How does a small protein grip a helical surface where greasy and charged side chains lie side by side? The target, a DUF5339 domain-containing protein from a Gammaproteobacteria bacterium, posed that problem with a site that mixed tyrosines and other hydrophobic residues with several acids. Burying the former generally pays, while burying a carboxylate without a partner is costly.

Target sequence: MKIESKRLSRALATVASVLLLGTGTIHAVDCGTAYETCLDAIEQMYTNCIDDIKALNQLIKAAAQNYTATVANIPADDPERTIKIEKAKIRMQQKIAGYQAQIDALTHTCGSQYKTDMQECVDDFESCTDP

Starting minibinder, 90 residues: MTPEEIFREVAEAAGFEVRLLAKEPNPRDPSKTVYEFTVTVPDDSLETLHLIMEVQKEARARLRPLGYFLLMRPPEGGPPPTPSVRLEQR

The two are predicted to dock like this:
């Protein structure tokens, strides 16, 4: 299985380099422009991480809404009402805990990846300027 | 204002401490000076990382017309590996 998000980021950097060459018959690609393109790719990956966290927050919201709907569907005179509500609450809490754990993991991983990728952009700039 | 003062103004408005690491001519264009900075951040939260990108963009926008290029190394602070572990096992 192929993951296209990293290929897309590299393709964006490649497209920027081609565009610089295609605007005229000029010399080498500007190292500063390549560095800034590298930073733009990092911002895109960061945005993707934020979108994943937003989706998980929507799942938390949906779990809470599902609990409310479940309780509303239990008759007020049901002799097992208290037990059914407690079971539904436990299921909701387990789902929310799982989603929150994923949010926490993404927050940490994306933060660490961000620093690593920033260092790569710097290393690429230094290689580009090295005679 | 110096490039360090400009960057410090932008970064400190976001709550970051600035450090100048190097100042050298660009080897491919010696008429342009490369300023290498880092910042110290209070945490590695996603809000803090977002602010770093905004600070960098604003500082770059102010420095580039003056002939300075901003090169920013990853921020200092946030989650450490312990400093006394694998790196010293040699």
């Amino acid at each position: 299985m192929k993951i296209e998000s990293k290929r897309l980021s590299r393709a964006l950097a490649t497209v920027a380099s081609v565009l610089l060459l295609g605007t005229g018959t000029i010399h080498a690609v500007d190292c500063g422009t390549a560095y800034e393109t590298c930073l733009d790719a990092i911002e895109q990956m960061y945005t993707n991480c934020i979108d994943d966290i937003k989706a998980l927050n929507q799942l938390i919201k949906a779990a809470a809404q599902n609990y409310t709907a479940t309780v509303a569907n239990i008759p007020a005179d049901d002799p097992e009402r208290t037990i059914k509500i407690e079971k539904a609450k436990i299921r909701m809490q387990q789902k929310i805990a799982g989603y929150q754990a994923q949010i926490d993991a993404l927050t940490h991983t994306c933060g660490s990846q961000y620093k690593t990728d920033m260092q790569e952009c710097v290393d690429d700039f230094e290689s580009c300027t090295d005679p | 204002m110096t490039p360090e003062e400009i960057f410090r103004e932008v970064a400190e408005a976001a709550g970051f401490e600035v450090r100048l690491l190097a100042k050298e001519p660009n080897p491919r264009d010696p008429s342009k000076t490369v300023y290498e900075f880092t910042v110290t951040v209070p945490d590695d939260s996603l809000e803090t990382l977002h602010l770093i990108m905004e600070v960098q963009k604003e500082a770059r926008a102010r420095l580039r017309p003056l002939g300075y290029f901003l090169l920013m190394r990853p921020p200092e602070g946030g989650p450490p590996p312990t400093p006394s572990v694998r790196l010293e096992q040699r």

Nothing was measured in a lab; the structures and the verdict on every edit were computed. A script chose the edits, making each variant from the best design so far, the incumbent.

The first variant combined L49V and R60Y on the binder's second helix, where Leu49 had rested against target Tyr46, Gly111 and Tyr114, and Arg60 against target Glu36. The pair was computed to be unfavorable and was dropped. No reliable bound arrangement emerged, so neither edit could be singled out, although valine is both shorter than leucine and less suited to a helix.

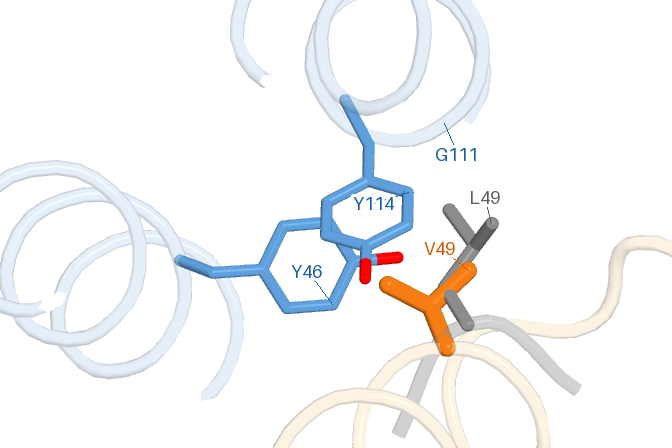
L49V is shown with the old side chain in gray, the new one in orange, and target Tyr46, Gly111 and Tyr114 in blue. Throughout, dashed lines are the polar contacts of just the one model drawn; the description keeps to bonds found in a majority of the models.

L70V shortened a residue on the binder's third strand that only grazed target Tyr35. It was predicted to be harmful and was not kept. Valine grazed the same tyrosine, so the contacts did not explain the loss.

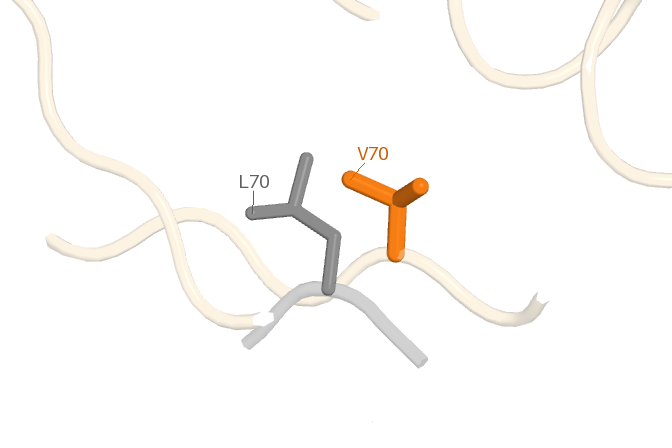
L70V is shown with no target residue near enough to draw.

Next came E36F with L46F. The binder's Glu36, on the second strand, had sat near the like charge of target Glu126. Its Leu46, on the second helix, had touched target Tyr46, Ile50, Thr107 and Cys110, with a backbone hydrogen bond to that tyrosine. This variant was expected to be a much weaker binder and was discarded. It could not be placed confidently on the target, leaving the role of each new ring unclear.

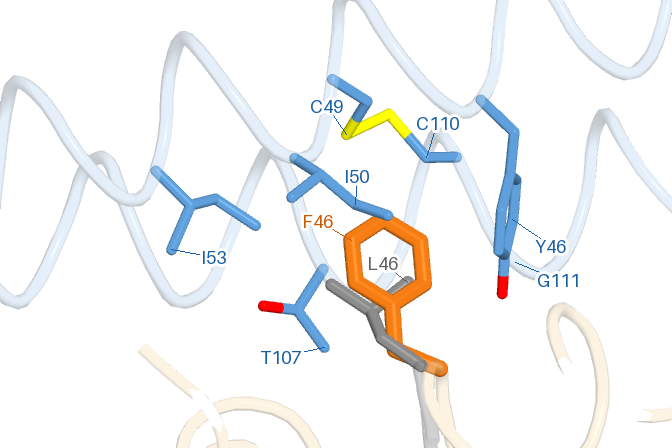
L46F appears among target residues including Tyr46, Ile50, Thr107 and Cys110.

M72W and P79W introduced two tryptophans. On the third strand, binder Met72 had touched target Met118 and hydrogen-bonded through its backbone to target Tyr35; Pro79, in a binder loop, had no steady partner. The edits were predicted to be harmless but no improvement, so the incumbent stayed. Trp72 kept both interactions, and Trp79 reached target Lys115 as binder Pro74 lost it, apparently trading one contact for another.

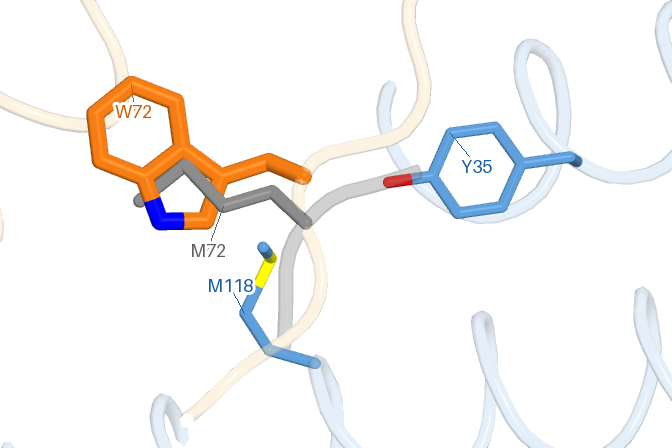
M72W is drawn beside target Tyr35 and Met118.

F69S was paired with G77E. The binder's Phe69, on the third strand, had lain against target Gly32, Tyr35 and Phe125, while its loop residue Gly77 brushed target Lys115. The result was computed to be unfavorable and was set aside. There was no trustworthy pose to inspect. Losing a ring from an aromatic patch was a plausible cause, but so was losing a flexible glycine.

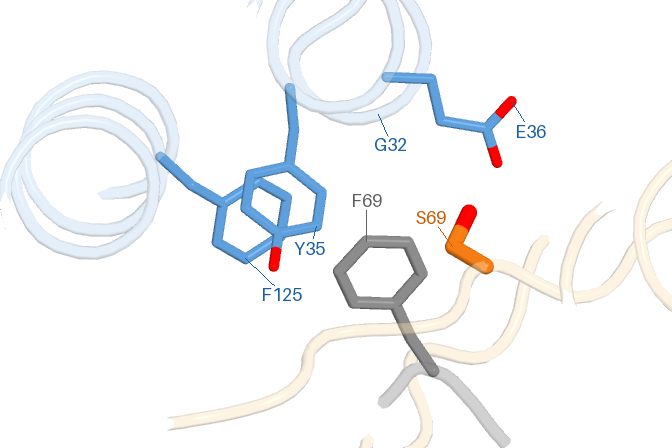
F69S is shown with target Gly32, Tyr35, Glu36 and Phe125.

L71I and P74E altered the third strand and the following loop. Binder Leu71 had contacted target Tyr35, Val122 and Phe125, and Pro74 target Lys115, Met118 and Gln119. The pair was computed to be neutral and was not adopted. Isoleucine kept leucine's partners, whereas glutamate only skimmed Lys115. Among other shifts, the salt bridge to target Glu43 passed from binder Lys57 to Arg60, so rearrangement may have offset the losses.

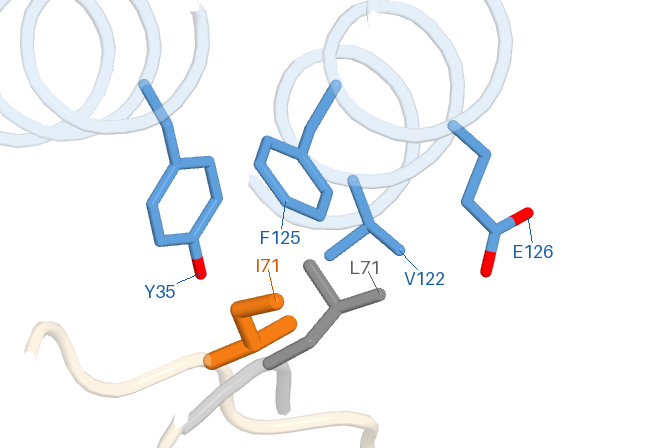
L71I is drawn with target Tyr35, Val122, Phe125 and Glu126.

I52V trimmed a second-helix residue that had scarcely reached target Tyr114. It was predicted to be helpful, and this variant became the incumbent. Valine was just as marginal a contact, but neighboring binder Met53 gained packing against target Tyr46. The smaller side chain may have let the helix settle differently.

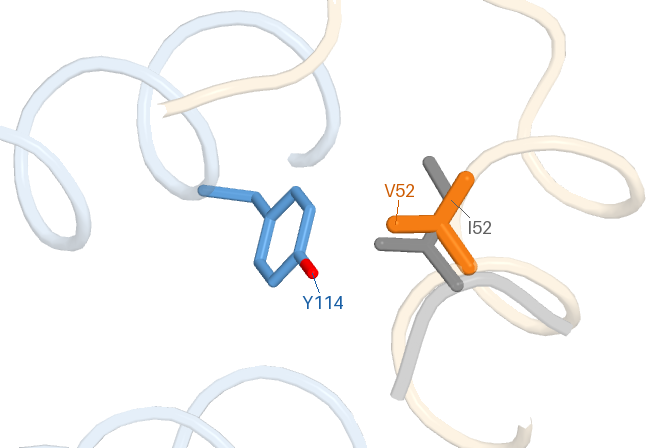
I52V appears next to target Tyr114.

H50I and R73L made two polar positions hydrophobic. The binder's helical His50 had touched target Ile50, and its loop residue Arg73 had lain on target Val122 while forming a salt bridge with Glu126. The combination was computed to be strongly unfavorable and was rejected. No dependable pose was found. Leucine could not have kept the salt bridge, though its share of the damage was unknown.

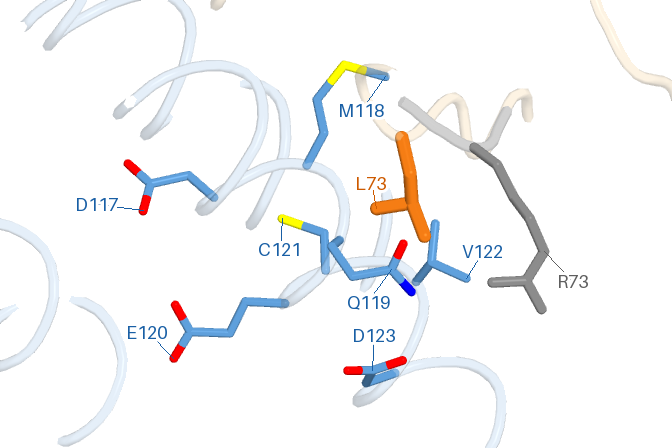
R73L, with the variant laid onto the earlier design's pose, is shown near target Gln119, Val122 and Asp123.

L46F returned, now with L49P. In the incumbent, binder Leu46 touched target Tyr46 and Ile53, and Leu49 touched target Tyr46, Gly111 and Tyr114. The variant was expected to bind about equally well, and the incumbent stood. Phe46 added target Cys49, Ile50, Thr107 and Cys110, while Pro49 held both tyrosines but lost Gly111. Gains and losses may have canceled. The ring was tolerated in this setting, casting some suspicion on E36F in the earlier pairing.

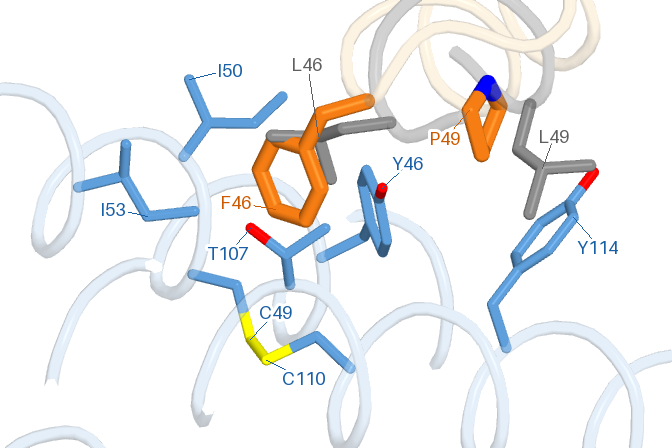
L46F and L49P are drawn with target residues including Tyr46, Ile50, Cys110 and Tyr114.

R64K came with S84P. Binder Arg64, on the second helix, had formed a salt bridge with target Glu36, and Ser84 sat in a binder loop without steady target contact. The pair was computed to be favorable, and both edits were carried forward. Lysine kept the bridge and proline gained no partner, so the contacts offered no explanation. Loop stiffening was one untested possibility.

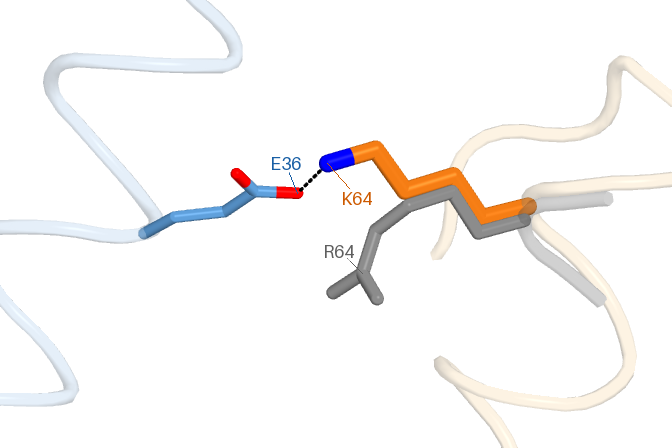
R64K is shown beside target Glu36.

L49M and R73Y replaced the binder leucine lying on target Tyr46, Gly111 and Tyr114 and the arginine engaging target Val122 and Glu126. This was expected to be a weaker binder and went no further. Met49 lost Gly111, while Tyr73 kept Val122 but offered Glu126 a hydrogen bond instead of a salt bridge. Both variants lacking Arg73 had fared worse, suggesting that its charge mattered, although neither isolated it.

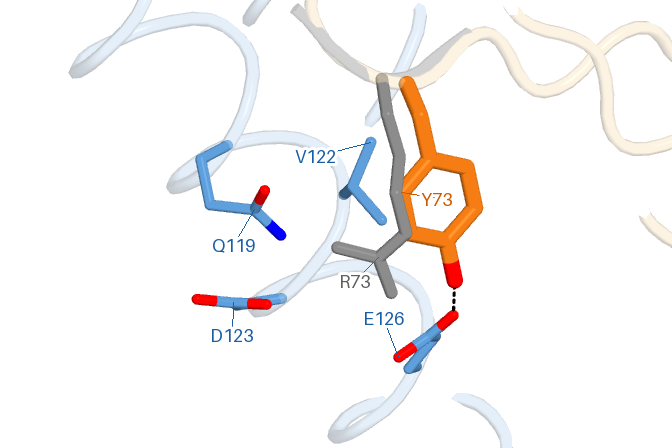
R73Y appears with target Gln119, Val122, Asp123 and Glu126.

M53K and F69Y changed binder Met53, which spanned target Glu43, Tyr46 and Tyr114, and binder Phe69, which met target Gly32, Tyr35 and Phe125. They were predicted to be very harmful and were dropped. Lys53 paired with Glu43 but left both tyrosines, and binder Lys57 lost its own bridge to that acid. Tyr69 retained only Phe125. Both edits seemed to put polar groups where nonpolar packing fitted better.

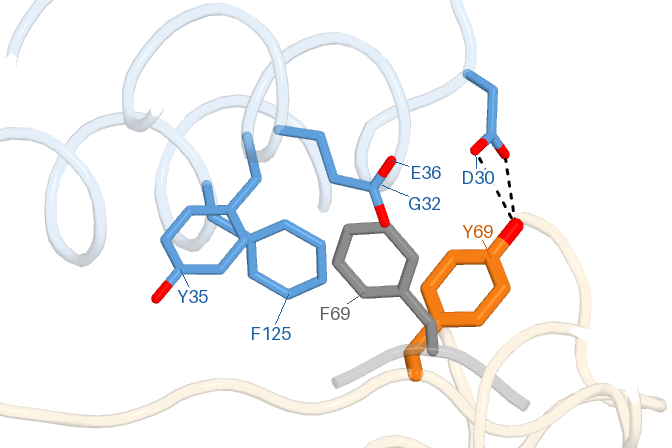
F69Y is drawn with target Asp30, Gly32, Tyr35, Glu36 and Phe125.

R28N edited a binder loop residue that had no steady contact in the incumbent. It was predicted to be harmless, with no gain to carry forward. Asparagine merely brushed target Asp30 and Cys31, consistent with a peripheral position that contributed little.

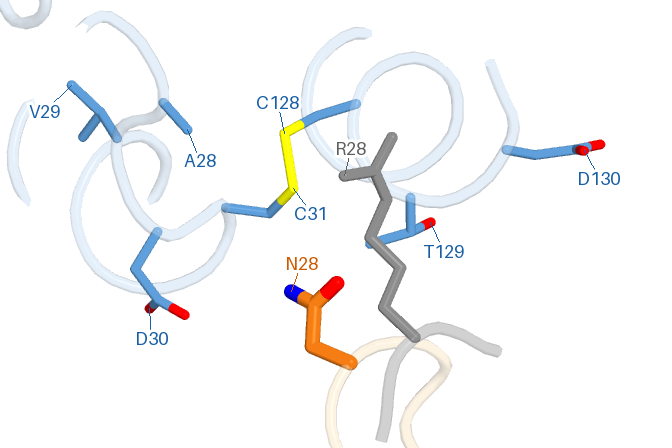
R28N is shown near target Asp30, Cys31, Cys128 and Thr129.

Q56N was then combined with F69Y. On the second helix, binder Gln56 had hydrogen-bonded to target Tyr35 and touched Leu39, while Phe69 occupied its patch of target Gly32, Tyr35 and Phe125. The variant was computed to be unfavorable and was not kept. The shorter Asn56 preserved the hydrogen bond but lost Leu39, and Tyr69 again held only Phe125. That repetition suggested the added hydroxyl fitted poorly, though F69Y was never tried alone.

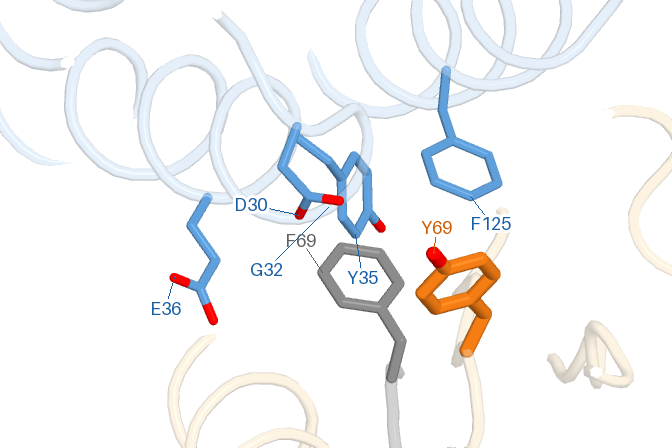
F69Y in this variant appears among target residues including Gly32, Tyr35 and Phe125.

E36R and L46R placed arginines at binder Glu36, near target Glu126, and binder Leu46, then touching target Tyr46, Ile53 and Thr107. The pair was predicted to be harmful, leaving the incumbent in place. Arg36 formed a salt bridge with Glu126, but binder Arg73 lost its own. Arg46 gave up both the packing and the backbone hydrogen bond with target Tyr46. The variant probably just relocated an ion pair while loosening a hydrophobic contact.

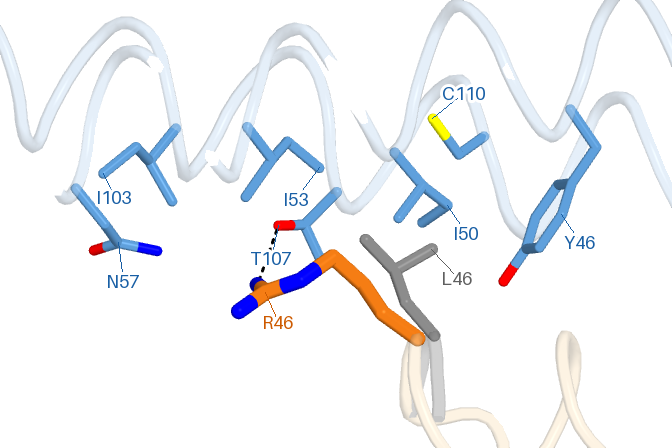
L46R is drawn with target residues including Tyr46, Ile50, Ile53 and Thr107.

H50S and R60Y both fell on the second helix, where binder His50 now only grazed target Tyr46 and Ile50, and Arg60 leaned on target Glu36. This variant was expected to be a stronger binder and became the incumbent. Ser50 hydrogen-bonded to target Tyr46 through both backbone and side chain. Tyr60 packed against target Tyr35 and Glu36 and hydrogen-bonded to the latter, and binder Met53 gained a backbone hydrogen bond to target Tyr114. Either new hydroxyl could have contributed. Since R60Y was accommodated here, L49V became the likelier liability in the first variant.

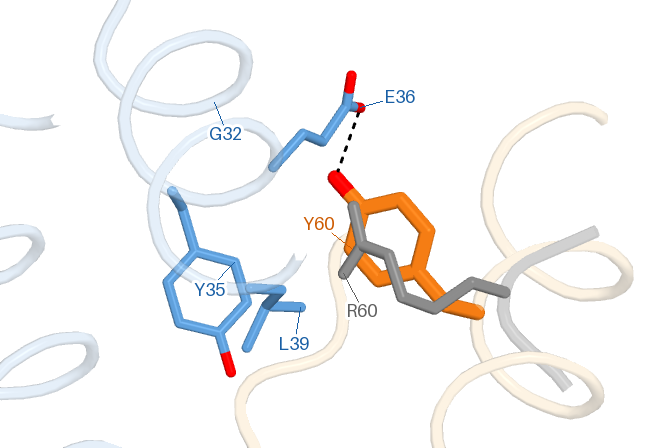
R60Y is shown with target Gly32, Tyr35, Glu36 and Leu39.

M53Q and E76Q changed the binder methionine lying across target Glu43, Tyr46 and Tyr114, plus a loop glutamate with no steady partner. They were computed to be strongly unfavorable and were discarded. Gln53 still touched the tyrosines but lost Glu43 and the backbone bond to Tyr114, and binder Ser50 lost its side-chain bond to Tyr46. As Gln76 made no steady contact, a polar amide between the rings was the likelier cause.

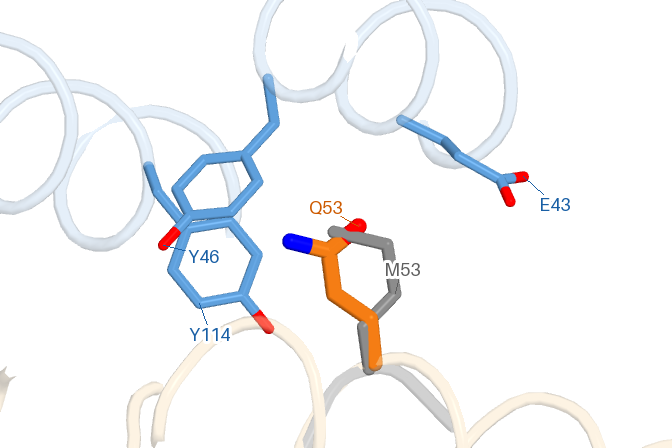
M53Q appears beside target Glu43, Tyr46 and Tyr114.

M53Q was also tried with Q56D, altering the same methionine and the binder glutamine that engaged target Tyr35 and Leu39. The combination was predicted to be very harmful and was rejected. No convincing complex was obtained. The result fitted a preference for methionine at binder position 53, although a new acid facing an acidic surface could also have hurt.

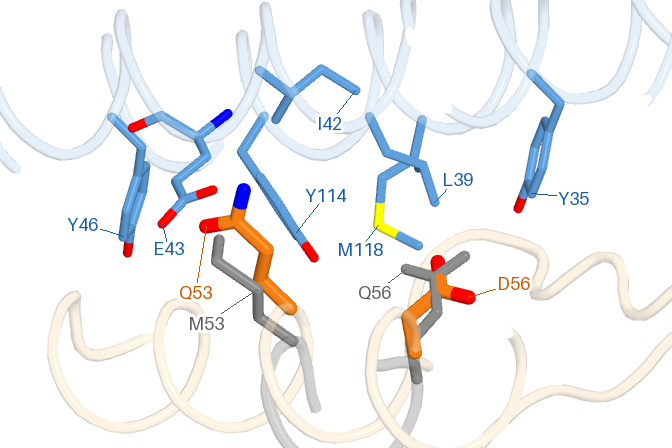
M53Q and Q56D are drawn with target residues including Tyr35, Leu39, Glu43, Tyr46 and Tyr114.

P84L and R86N changed two binder loop residues without steady target contacts. They were computed to be neutral, and the incumbent was retained. Neither new residue found a partner, and binder Met53 lost its backbone bond to target Tyr114 at no evident cost. Proline thus seemed dispensable, which weakened the loop-stiffening idea without proving that R64K had driven the earlier gain.

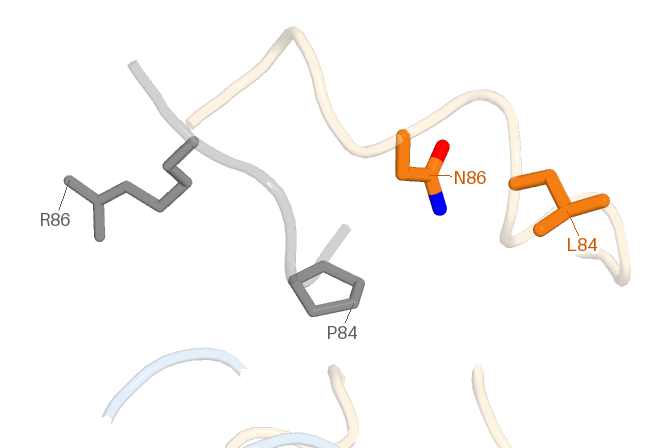
P84L and R86N are shown with the old binder laid onto the new pose and no target residue near enough to draw.

The best design overall carried I52V, R64K, S84P, H50S and R60Y. Its modeled interface was confident, and it was expected to be a much stronger binder than the starting design.

Final sequence: MTPEEIFREVAEAAGFEVRLLAKEPNPRDPSKTVYEFTVTVPDDSLETLSLVMEVQKEAYARLKPLGYFLLMRPPEGGPPPTPPVRLEQR

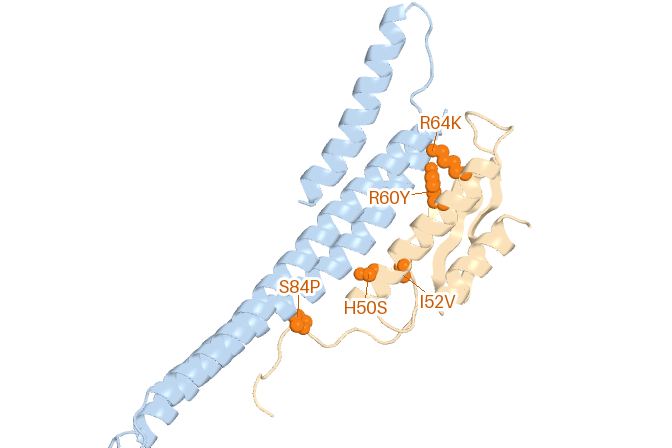
The whole final complex is shown with the target in pale blue, the binder in pale orange, and side chains that differ from the start as orange spheres.

The predictions favored a binder that covered two aromatic patches with nonpolar side chains. Around target Tyr46 and Tyr114, that meant binder Leu46, Leu49 and especially Met53, since every variant replacing it with a polar or charged residue fared far worse. Around target Tyr35 and Phe125, it meant phenylalanine at binder position 69 and leucine or isoleucine at 71. Marginal contacts mattered too: single edits favored valine over isoleucine at binder position 52 and leucine over valine at 70.

Around that packing, the favored polar residues each had a partner. Binder Ser50 bonded to target Tyr46, Gln56 to target Tyr35 and Tyr60 to target Glu36, while binder Lys57, Lys64 and Arg73 met target Glu43, Glu36 and Glu126, respectively. Bearing in mind that most edits came in pairs, the predictions argued against charge at binder positions 46 and 53, a hydroxyl at 69, shortening Gln56, removing Arg73, and adding salt bridges that merely took an acid from its existing partner.